Student: What surface does the binder cover on this target, a helix-turn-helix protein from the Terrabacteria group?

Tutor: It covers a patch of helices and adjoining loops, where several glutamates and an arginine lie among nonpolar side chains. Every structure and binding change here is computed, not measured in a lab.

Student: The target sequence is: MLFGDYIRELRKARELTQDQLSNLTGIKKPYISRLENNHDNPPSEELLIRLAEALEVETYELILKAGKVPEDFKNLIIYDPEVYTFLVKKIKQSK

The starting binder, an antibody Fv, is: VH: EVQLQQSGAELVKPGASVKLSCKASGYTFTNDYSHWVKQRPGRGLEWIGRINTNNGKTKYNLKFKSKATLTVDKPSSTAYMQLSSLTSEDSAVYYCARYQGFFLTSLAYWGQGTTLTVSS VL: QAVVTQESALTTSPGETVTLTCRSSTGAISTVLGANWVQEKPRHLFTGLIGGTNNRVPGVPARFSGSLIGNKAALTITGAQTEDEAIYFCALFLKNQWVFGGGTKLTVL

Predicted starting complex, target first:
């Protein structure tokens, strides 16, 4: 399932029109239409946060589903040696 | 490990109000949802509503919209449900359930339940 | 007014495969929200098993799996064990709210 299809199915499950989703998120309807049809790259993290709230999904999950790494995760990896060490261990264990 | 600790059993009189609590520990994810569920003997489960623990936005089952009020105290990771104008029909076990986990597990973790008895 | 229908009771034996079903009265189940499956054991012990149709909650045994076709979701227990005797609820997101089925009491003899 492509990212746009996922967004469209979430919107439908919430019984929202594209206009209603546009009003809830402040994202213009033409952009929502292009997103749902997989015409553009996935939205910025800022827009993904707005989409996650309106579609009632966990924010980090939606950002990861879009193929992006949340800024909070990047900061943990960069500045917390315990997080870095944990991730390296998990990579080695993934066989 | 997500753990949900609910407040203790309540015995209240008809017409009163009660406030039940559900404290979460073991995670700090954003855009999290606390769900509330009612169980009466032989009557299965009824979804009451849910609250986003980060922004306080609520959604209610229409059946409970005038009965239940959901709130959250974000710093303590505690969700609350106030039940008003209590009648014997409100006697039940009430559960909180939390979303956690990767991809779509809305009712993964459950509290131990709070028994409410409404008796004159 | 959405209704979610489950078998009231099923009986199986240790080692057998059993399938519990969950059906929506209002048409297709969301493919992205799917079905949530919850187990109730004695003394009000509720445990989430599966969300999003087939995503097992961490720690849930691999013998539990889920599927979805149209308006029907299913929970399959492959190689049932005596500790699987419980009541199983499904929850579907219908008409912008979560709706529980009536629960299936599974007996393992």

Numbering runs sequentially along each chain. What happens with light-chain Val32→Leu + Phe93→Trp?

Tutor: The design ranks lower. In the parent, meaning the best design so far, Val32 in CDR-L1 nestles among target Met1, Tyr6, Glu9 and Leu10, while Phe93 in CDR-L3 rests against target Arg14. Both swaps add bulk and may crowd these spots, but there is no reliable pose to confirm that.

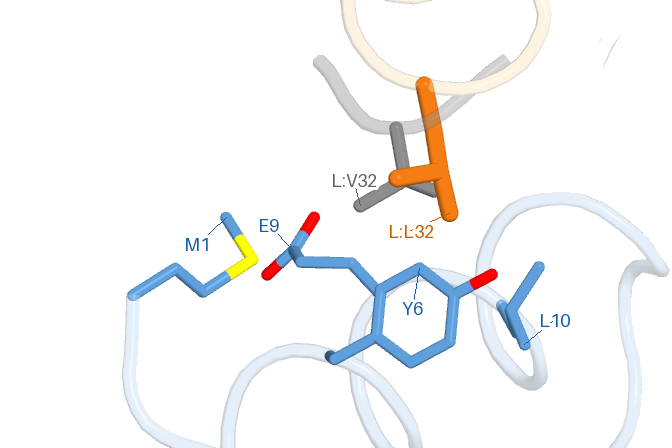
Light-chain Val32→Leu beside target Met1, Tyr6, Glu9 and Leu10, with the old side chain gray, the new one orange and target residues blue. Each close-up shows one of several predicted models, with close polar atoms joined by dashes; the text counts only contacts that most of the models share.

Student: And light-chain Val32→Pro + Leu33→Ile + Phe93→Ser?

Tutor: That is predicted to destabilize the complex. It alters the same two positions plus Leu33, which lies against target Leu10 and Ala13. Nonpolar packing may suffer, though the binder's placement is too uncertain to tell where.

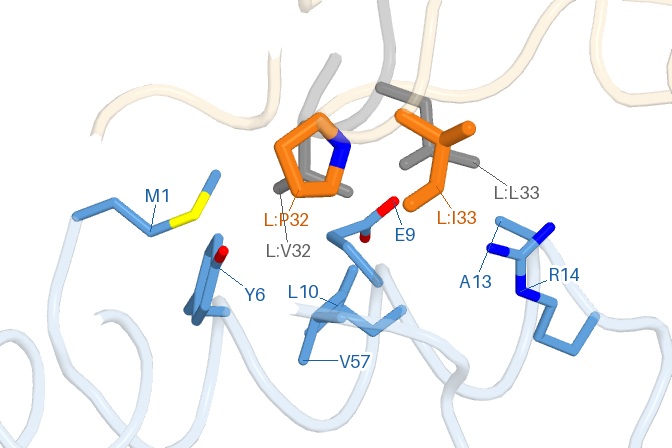
Light-chain Val32→Pro + Leu33→Ile near target Tyr6, Leu10 and Ala13.

Student: What about heavy-chain Phe29→Gly with light-chain Ser30→Ile + Lys95→Arg?

Tutor: These are predicted to be tolerated, without gain, so the parent stays. The old residues only graze target Glu58, Ala13 and Glu15, respectively, and the new ones do no more. There is probably little to lose.

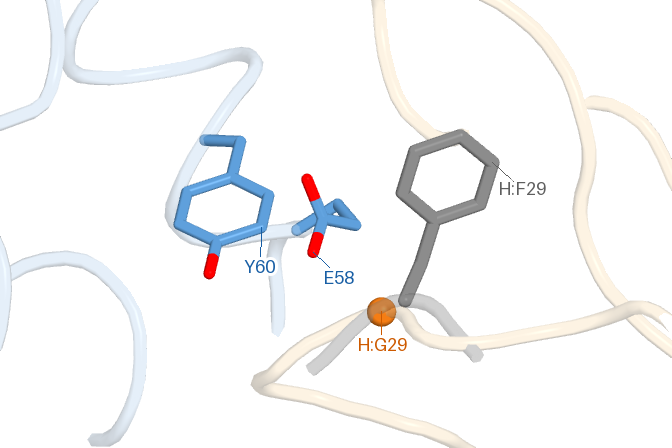
Heavy-chain Phe29→Gly near target Glu58 and Tyr60.

Student: How does heavy-chain Asn31→Thr + Tyr33→His + Lys59→His fare?

Tutor: It ranks level with the parent. Position 31 loses hydrogen bonds to target Thr59 and the Val57 backbone, and His33 hardly reaches target Glu56. His59 trades a salt bridge with Glu56 for a hydrogen bond and packing, and removes a positive charge near target Arg14. That relief, with a new hydrogen bond from light-chain Asn96 to Arg14, may offset the losses.

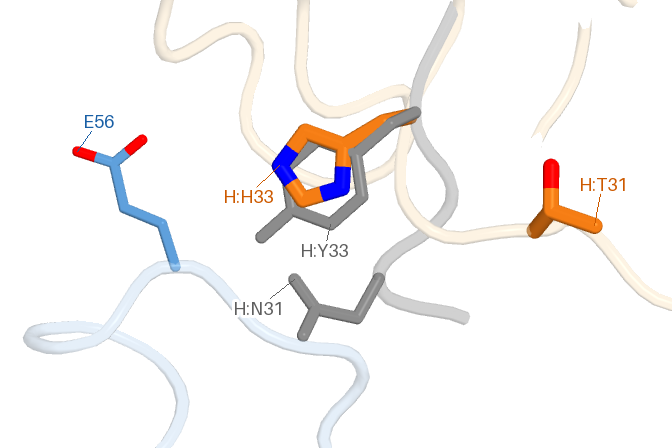
Heavy-chain Asn31→Thr + Tyr33→His near target Glu56, with the old binder laid onto the new pose.

Student: And heavy-chain Tyr33→Phe alone?

Tutor: Expected affinity is about unchanged. The ring still lies against target Glu56 and also meets Val57, while heavy-chain Asn55 loses its hydrogen bond to target Glu53. The hydroxyl seems dispensable, but the swap is not kept.

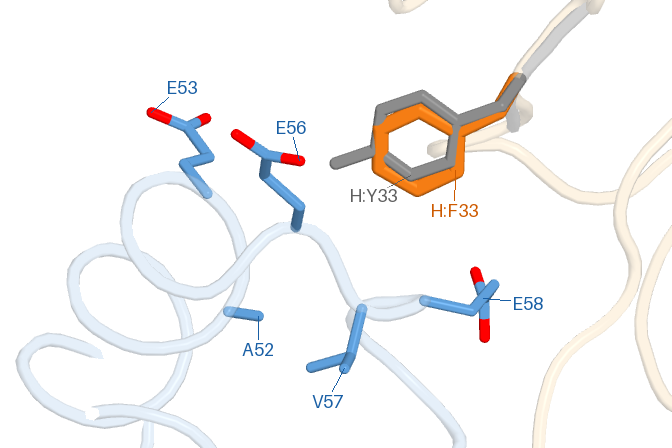
Heavy-chain Tyr33→Phe near target Glu53, Glu56 and Val57.

Student: What does light-chain Leu33→Val + Phe93→Tyr do?

Tutor: It is predicted to stabilize the complex and becomes the parent. The smaller Val33 keeps target Ala13 but releases Leu10, while Tyr93 covers both Ala13 and Arg14. Heavy-chain Lys59 also no longer sits near the like-charged Arg14. The pair may fit this helix better, though neither swap can take the credit alone.

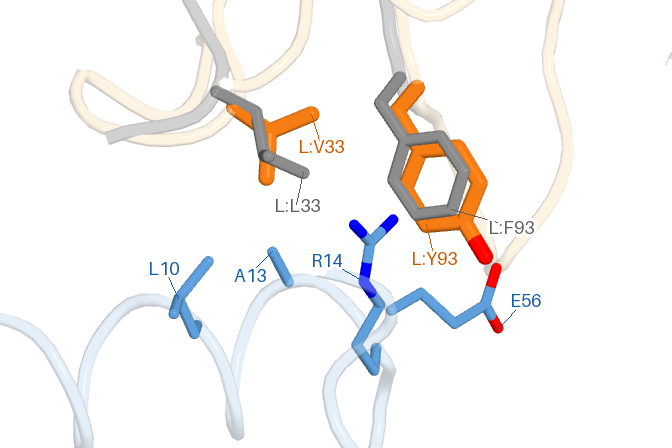
Light-chain Leu33→Val + Phe93→Tyr near target Leu10, Ala13 and Arg14.

Student: What about heavy-chain Thr105→Asp with light-chain Val33→Leu?

Tutor: This is expected to reduce affinity. Thr105 in CDR-H3 has no steady partner, whereas Asp105 lands near target Glu56, another negative charge. Leu33 touches target Ala13 and Arg14, and heavy-chain Lys59 is again close to Arg14. Charge repulsion, the restored leucine or both could be responsible.

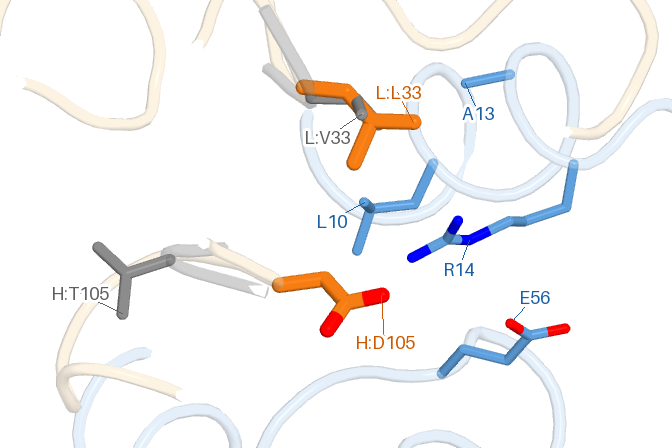
Light-chain Val33→Leu and heavy-chain Thr105→Asp near target Ala13, Arg14 and Glu56.

Student: And heavy-chain Phe29→Tyr + Phe103→Leu with light-chain Asn96→Phe?

Tutor: That ranks far lower. In the parent, Phe29 touches target Glu58, Asn96 touches target Arg14, and Phe103 leans on target Tyr6 while its backbone hydrogen-bonds to Glu61. Losing the aromatic contact with Tyr6 might matter, but no dependable pose emerges.

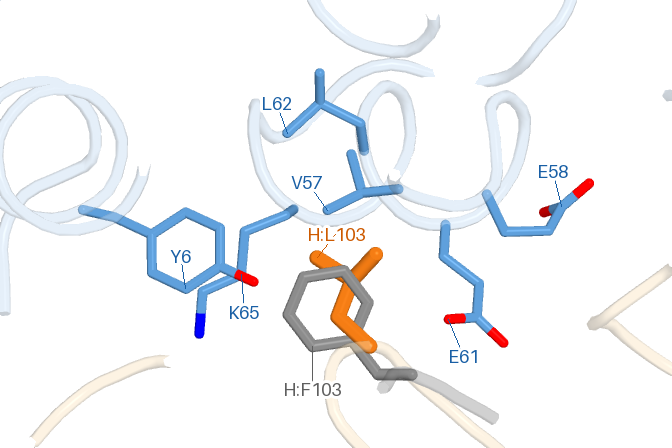
Heavy-chain Phe103→Leu near target Tyr6, Val57, Glu61 and Lys65.

Student: What happens with heavy-chain Tyr99→Pro?

Tutor: It is predicted to be neutral and is not carried forward. Proline gives up tyrosine's packing against target Glu58 and its hydrogen bond to Glu61. Heavy-chain Leu104 picks up Glu58, which may compensate.

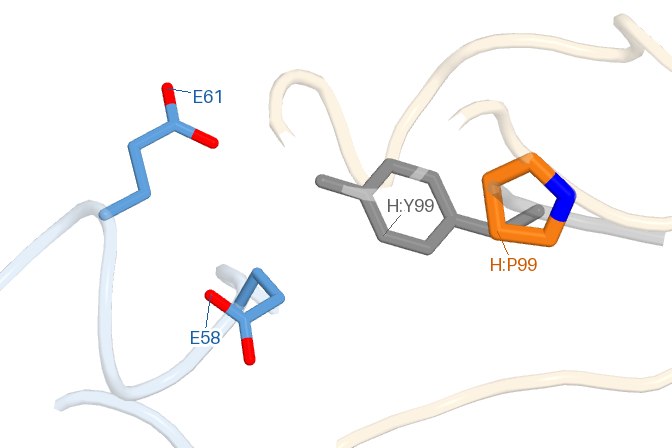
Heavy-chain Tyr99→Pro near target Glu58 and Glu61.

Student: How about heavy-chain Tyr33→His + Phe103→Ser with light-chain Lys95→Leu?

Tutor: The combination is predicted to be severely damaging, and the binder cannot be placed with confidence. His33 appeared in a tolerated design, and Lys95 only brushes target Glu15. Suspicion therefore falls on Ser103, too small and polar to replace a ring against target Tyr6, though that is an inference.

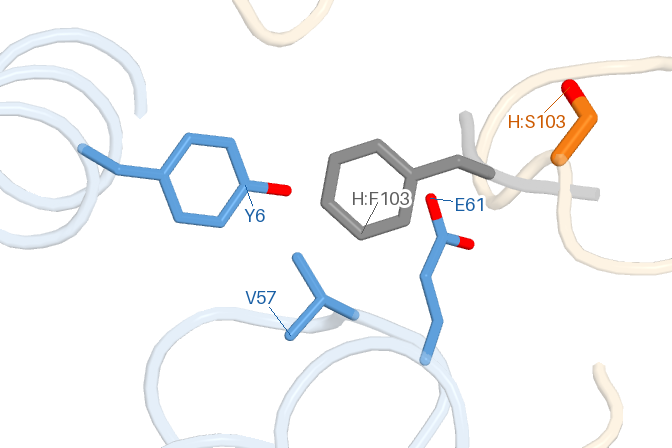
Heavy-chain Phe103→Ser near target Tyr6, Val57 and Glu61.

Student: And heavy-chain Phe103→Tyr with light-chain Val33→Glu?

Tutor: Expected affinity falls sharply. Tyrosine keeps the ring that meets target Tyr6 but adds a hydroxyl, while glutamate brings charge to a nonpolar contact with target Ala13. Burying either polar group could be costly, but the new contacts are unresolved.

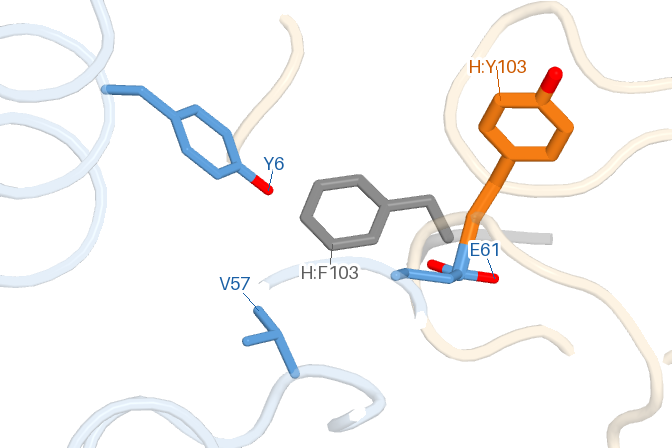
Heavy-chain Phe103→Tyr near target Tyr6, Val57 and Glu61.

Student: What about heavy-chain Lys57→Tyr + Phe102→Lys + Phe103→Ser?

Tutor: It is predicted to destabilize the complex greatly. It removes the charge that pairs Lys57 with target Glu53, along with the rings resting on target Glu61 and Tyr6. With three swaps and no trustworthy pose, the blame cannot be divided.

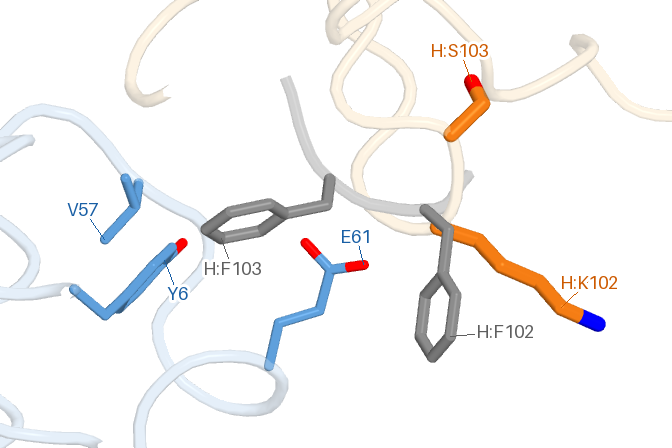
Heavy-chain Phe102→Lys + Phe103→Ser near target Tyr6, Val57 and Glu61, with the variant laid onto the parent's pose.

Student: How does heavy-chain Phe29→Asn + Tyr99→Asn + Phe102→Arg fare?

Tutor: It is expected to enhance affinity, and all three swaps pass into the new parent. Arg102 still lies against target Glu61 and adds a salt bridge, as its long, positively tipped side chain allows. Neither asparagine holds a steady contact, and heavy-chain Asn31 and Phe103 lose hydrogen bonds, while heavy-chain Leu104 takes over packing against target Glu58. The salt bridge plausibly drives the gain, but no design isolates it.

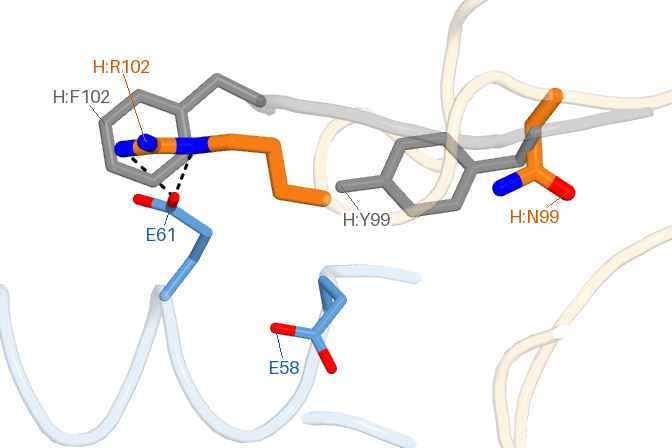
Heavy-chain Tyr99→Asn + Phe102→Arg near target Glu58 and Glu61.

Student: And heavy-chain Asn29→Leu + Arg102→Leu with light-chain Tyr93→Asp?

Tutor: This design ranks lower. Leu102 touches target Glu61 without a salt bridge, and Asp93 exchanges tyrosine's packing and hydrogen bond with target Arg14 for a charge pair. Leu29 and heavy-chain Thr30 gain contacts with target Glu58, apparently too little to cover the losses.

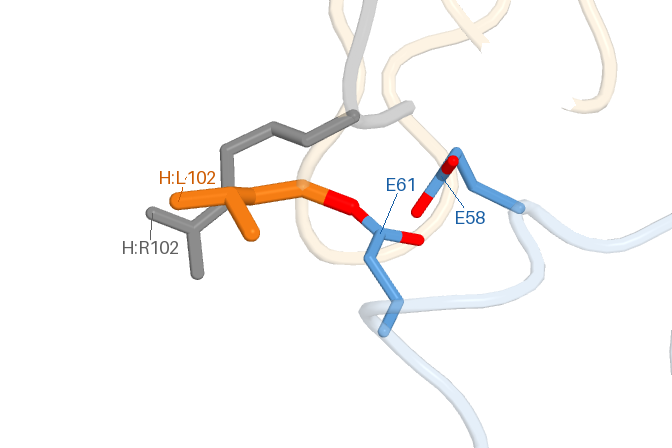
Heavy-chain Arg102→Leu near target Glu58 and Glu61.

Student: What does heavy-chain Lys59→Gly + Arg102→Lys do?

Tutor: It is predicted to be highly damaging, leaving no credible pose. Glycine cannot keep Lys59's salt bridge to target Glu56, or hydrogen-bond there as histidine does. Lys102 stays positive but may not match arginine's reach toward target Glu61. Either swap could account for the drop.

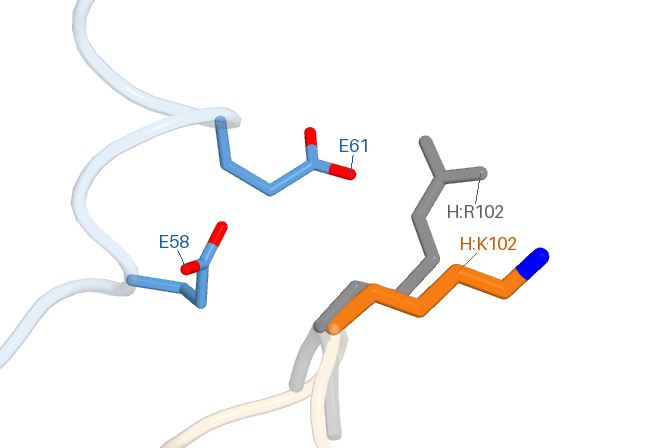
Heavy-chain Arg102→Lys near target Glu58 and Glu61, with the variant laid onto the parent's pose.

Student: What about heavy-chain Thr105→Asn with light-chain Asn96→Phe?

Tutor: Affinity is expected to decline. Asn105 gains a hydrogen bond to target Arg14, and Phe96 spreads over target Arg14, Leu16 and Glu56. However, Asn96's hydrogen bond to the Arg14 backbone and its contact with Glu15 disappear, as does heavy-chain Asn55's bond to target Glu53. The added packing may not repay those polar contacts.

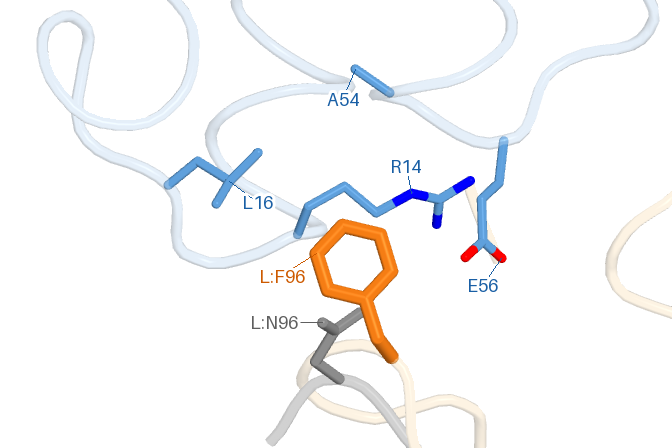
Light-chain Asn96→Phe near target Arg14, Leu16 and Glu56, with the old binder laid onto the new pose.

Student: And heavy-chain Thr105→Asp alone?

Tutor: It is predicted to be advantageous and is kept. Threonine only skims target Arg14, whereas aspartate forms a salt bridge with it. Earlier, in another parent and alongside light-chain Val33→Leu, the same aspartate sits near target Glu56 in a lower-ranking design. Its value seems to depend on which charge its surroundings let it reach.

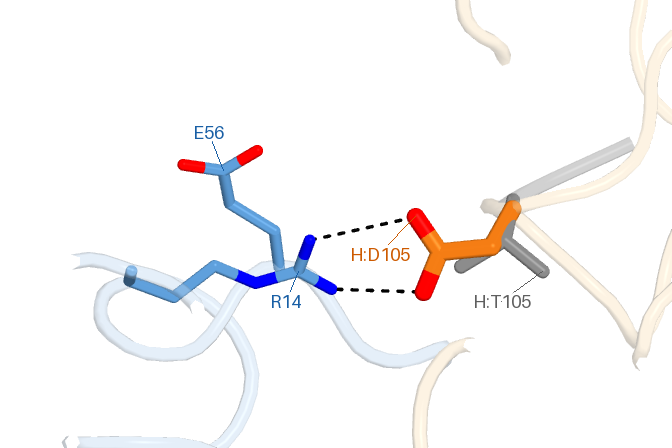
Heavy-chain Thr105→Asp near target Arg14 and Glu56.

Student: Which design is best overall?

Tutor: That one, which ranks far higher than the start, with a moderately confident predicted interface. It carries heavy-chain Phe29→Asn + Tyr99→Asn + Phe102→Arg + Thr105→Asp and light-chain Leu33→Val + Phe93→Tyr.

Its sequence is: VH: EVQLQQSGAELVKPGASVKLSCKASGYTNTNDYSHWVKQRPGRGLEWIGRINTNNGKTKYNLKFKSKATLTVDKPSSTAYMQLSSLTSEDSAVYYCARNQGRFLDSLAYWGQGTTLTVSS VL: QAVVTQESALTTSPGETVTLTCRSSTGAISTVVGANWVQEKPRHLFTGLIGGTNNRVPGVPARFSGSLIGNKAALTITGAQTEDEAIYFCALYLKNQWVFGGGTKLTVL

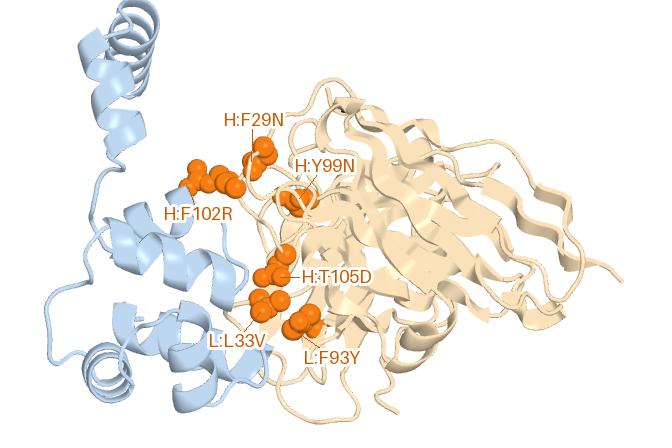
The whole final complex, with the target pale blue, the binder pale orange and side chains that differ from the start as orange spheres.

Student: So what does this target want from a binder?

Tutor: The predictions favor matched charges from the heavy chain: Lys57 for target Glu53, Arg50 and Lys59 for target Glu56, Arg102 for target Glu61, and Asp105 where it can reach target Arg14. Heavy-chain Asn55 adds a hydrogen bond, while an aromatic ring at 33 and Leu104 cover the target loop from Glu56 to Glu58.

From the light chain, they favor compact nonpolar valines at 32 and 33 beside the target's first helix, Tyr93 against target Arg14, and Asn96 bonded to that arginine's backbone.

They argue against placing an acid beside target Glu56 or stripping the target's glutamates of their partners. They also favor leaving light-chain Val32 and Asn96 and heavy-chain Phe103 alone. Every design replacing Phe103 ranks far lower, although it never changes by itself and the final contacts do not explain that sensitivity.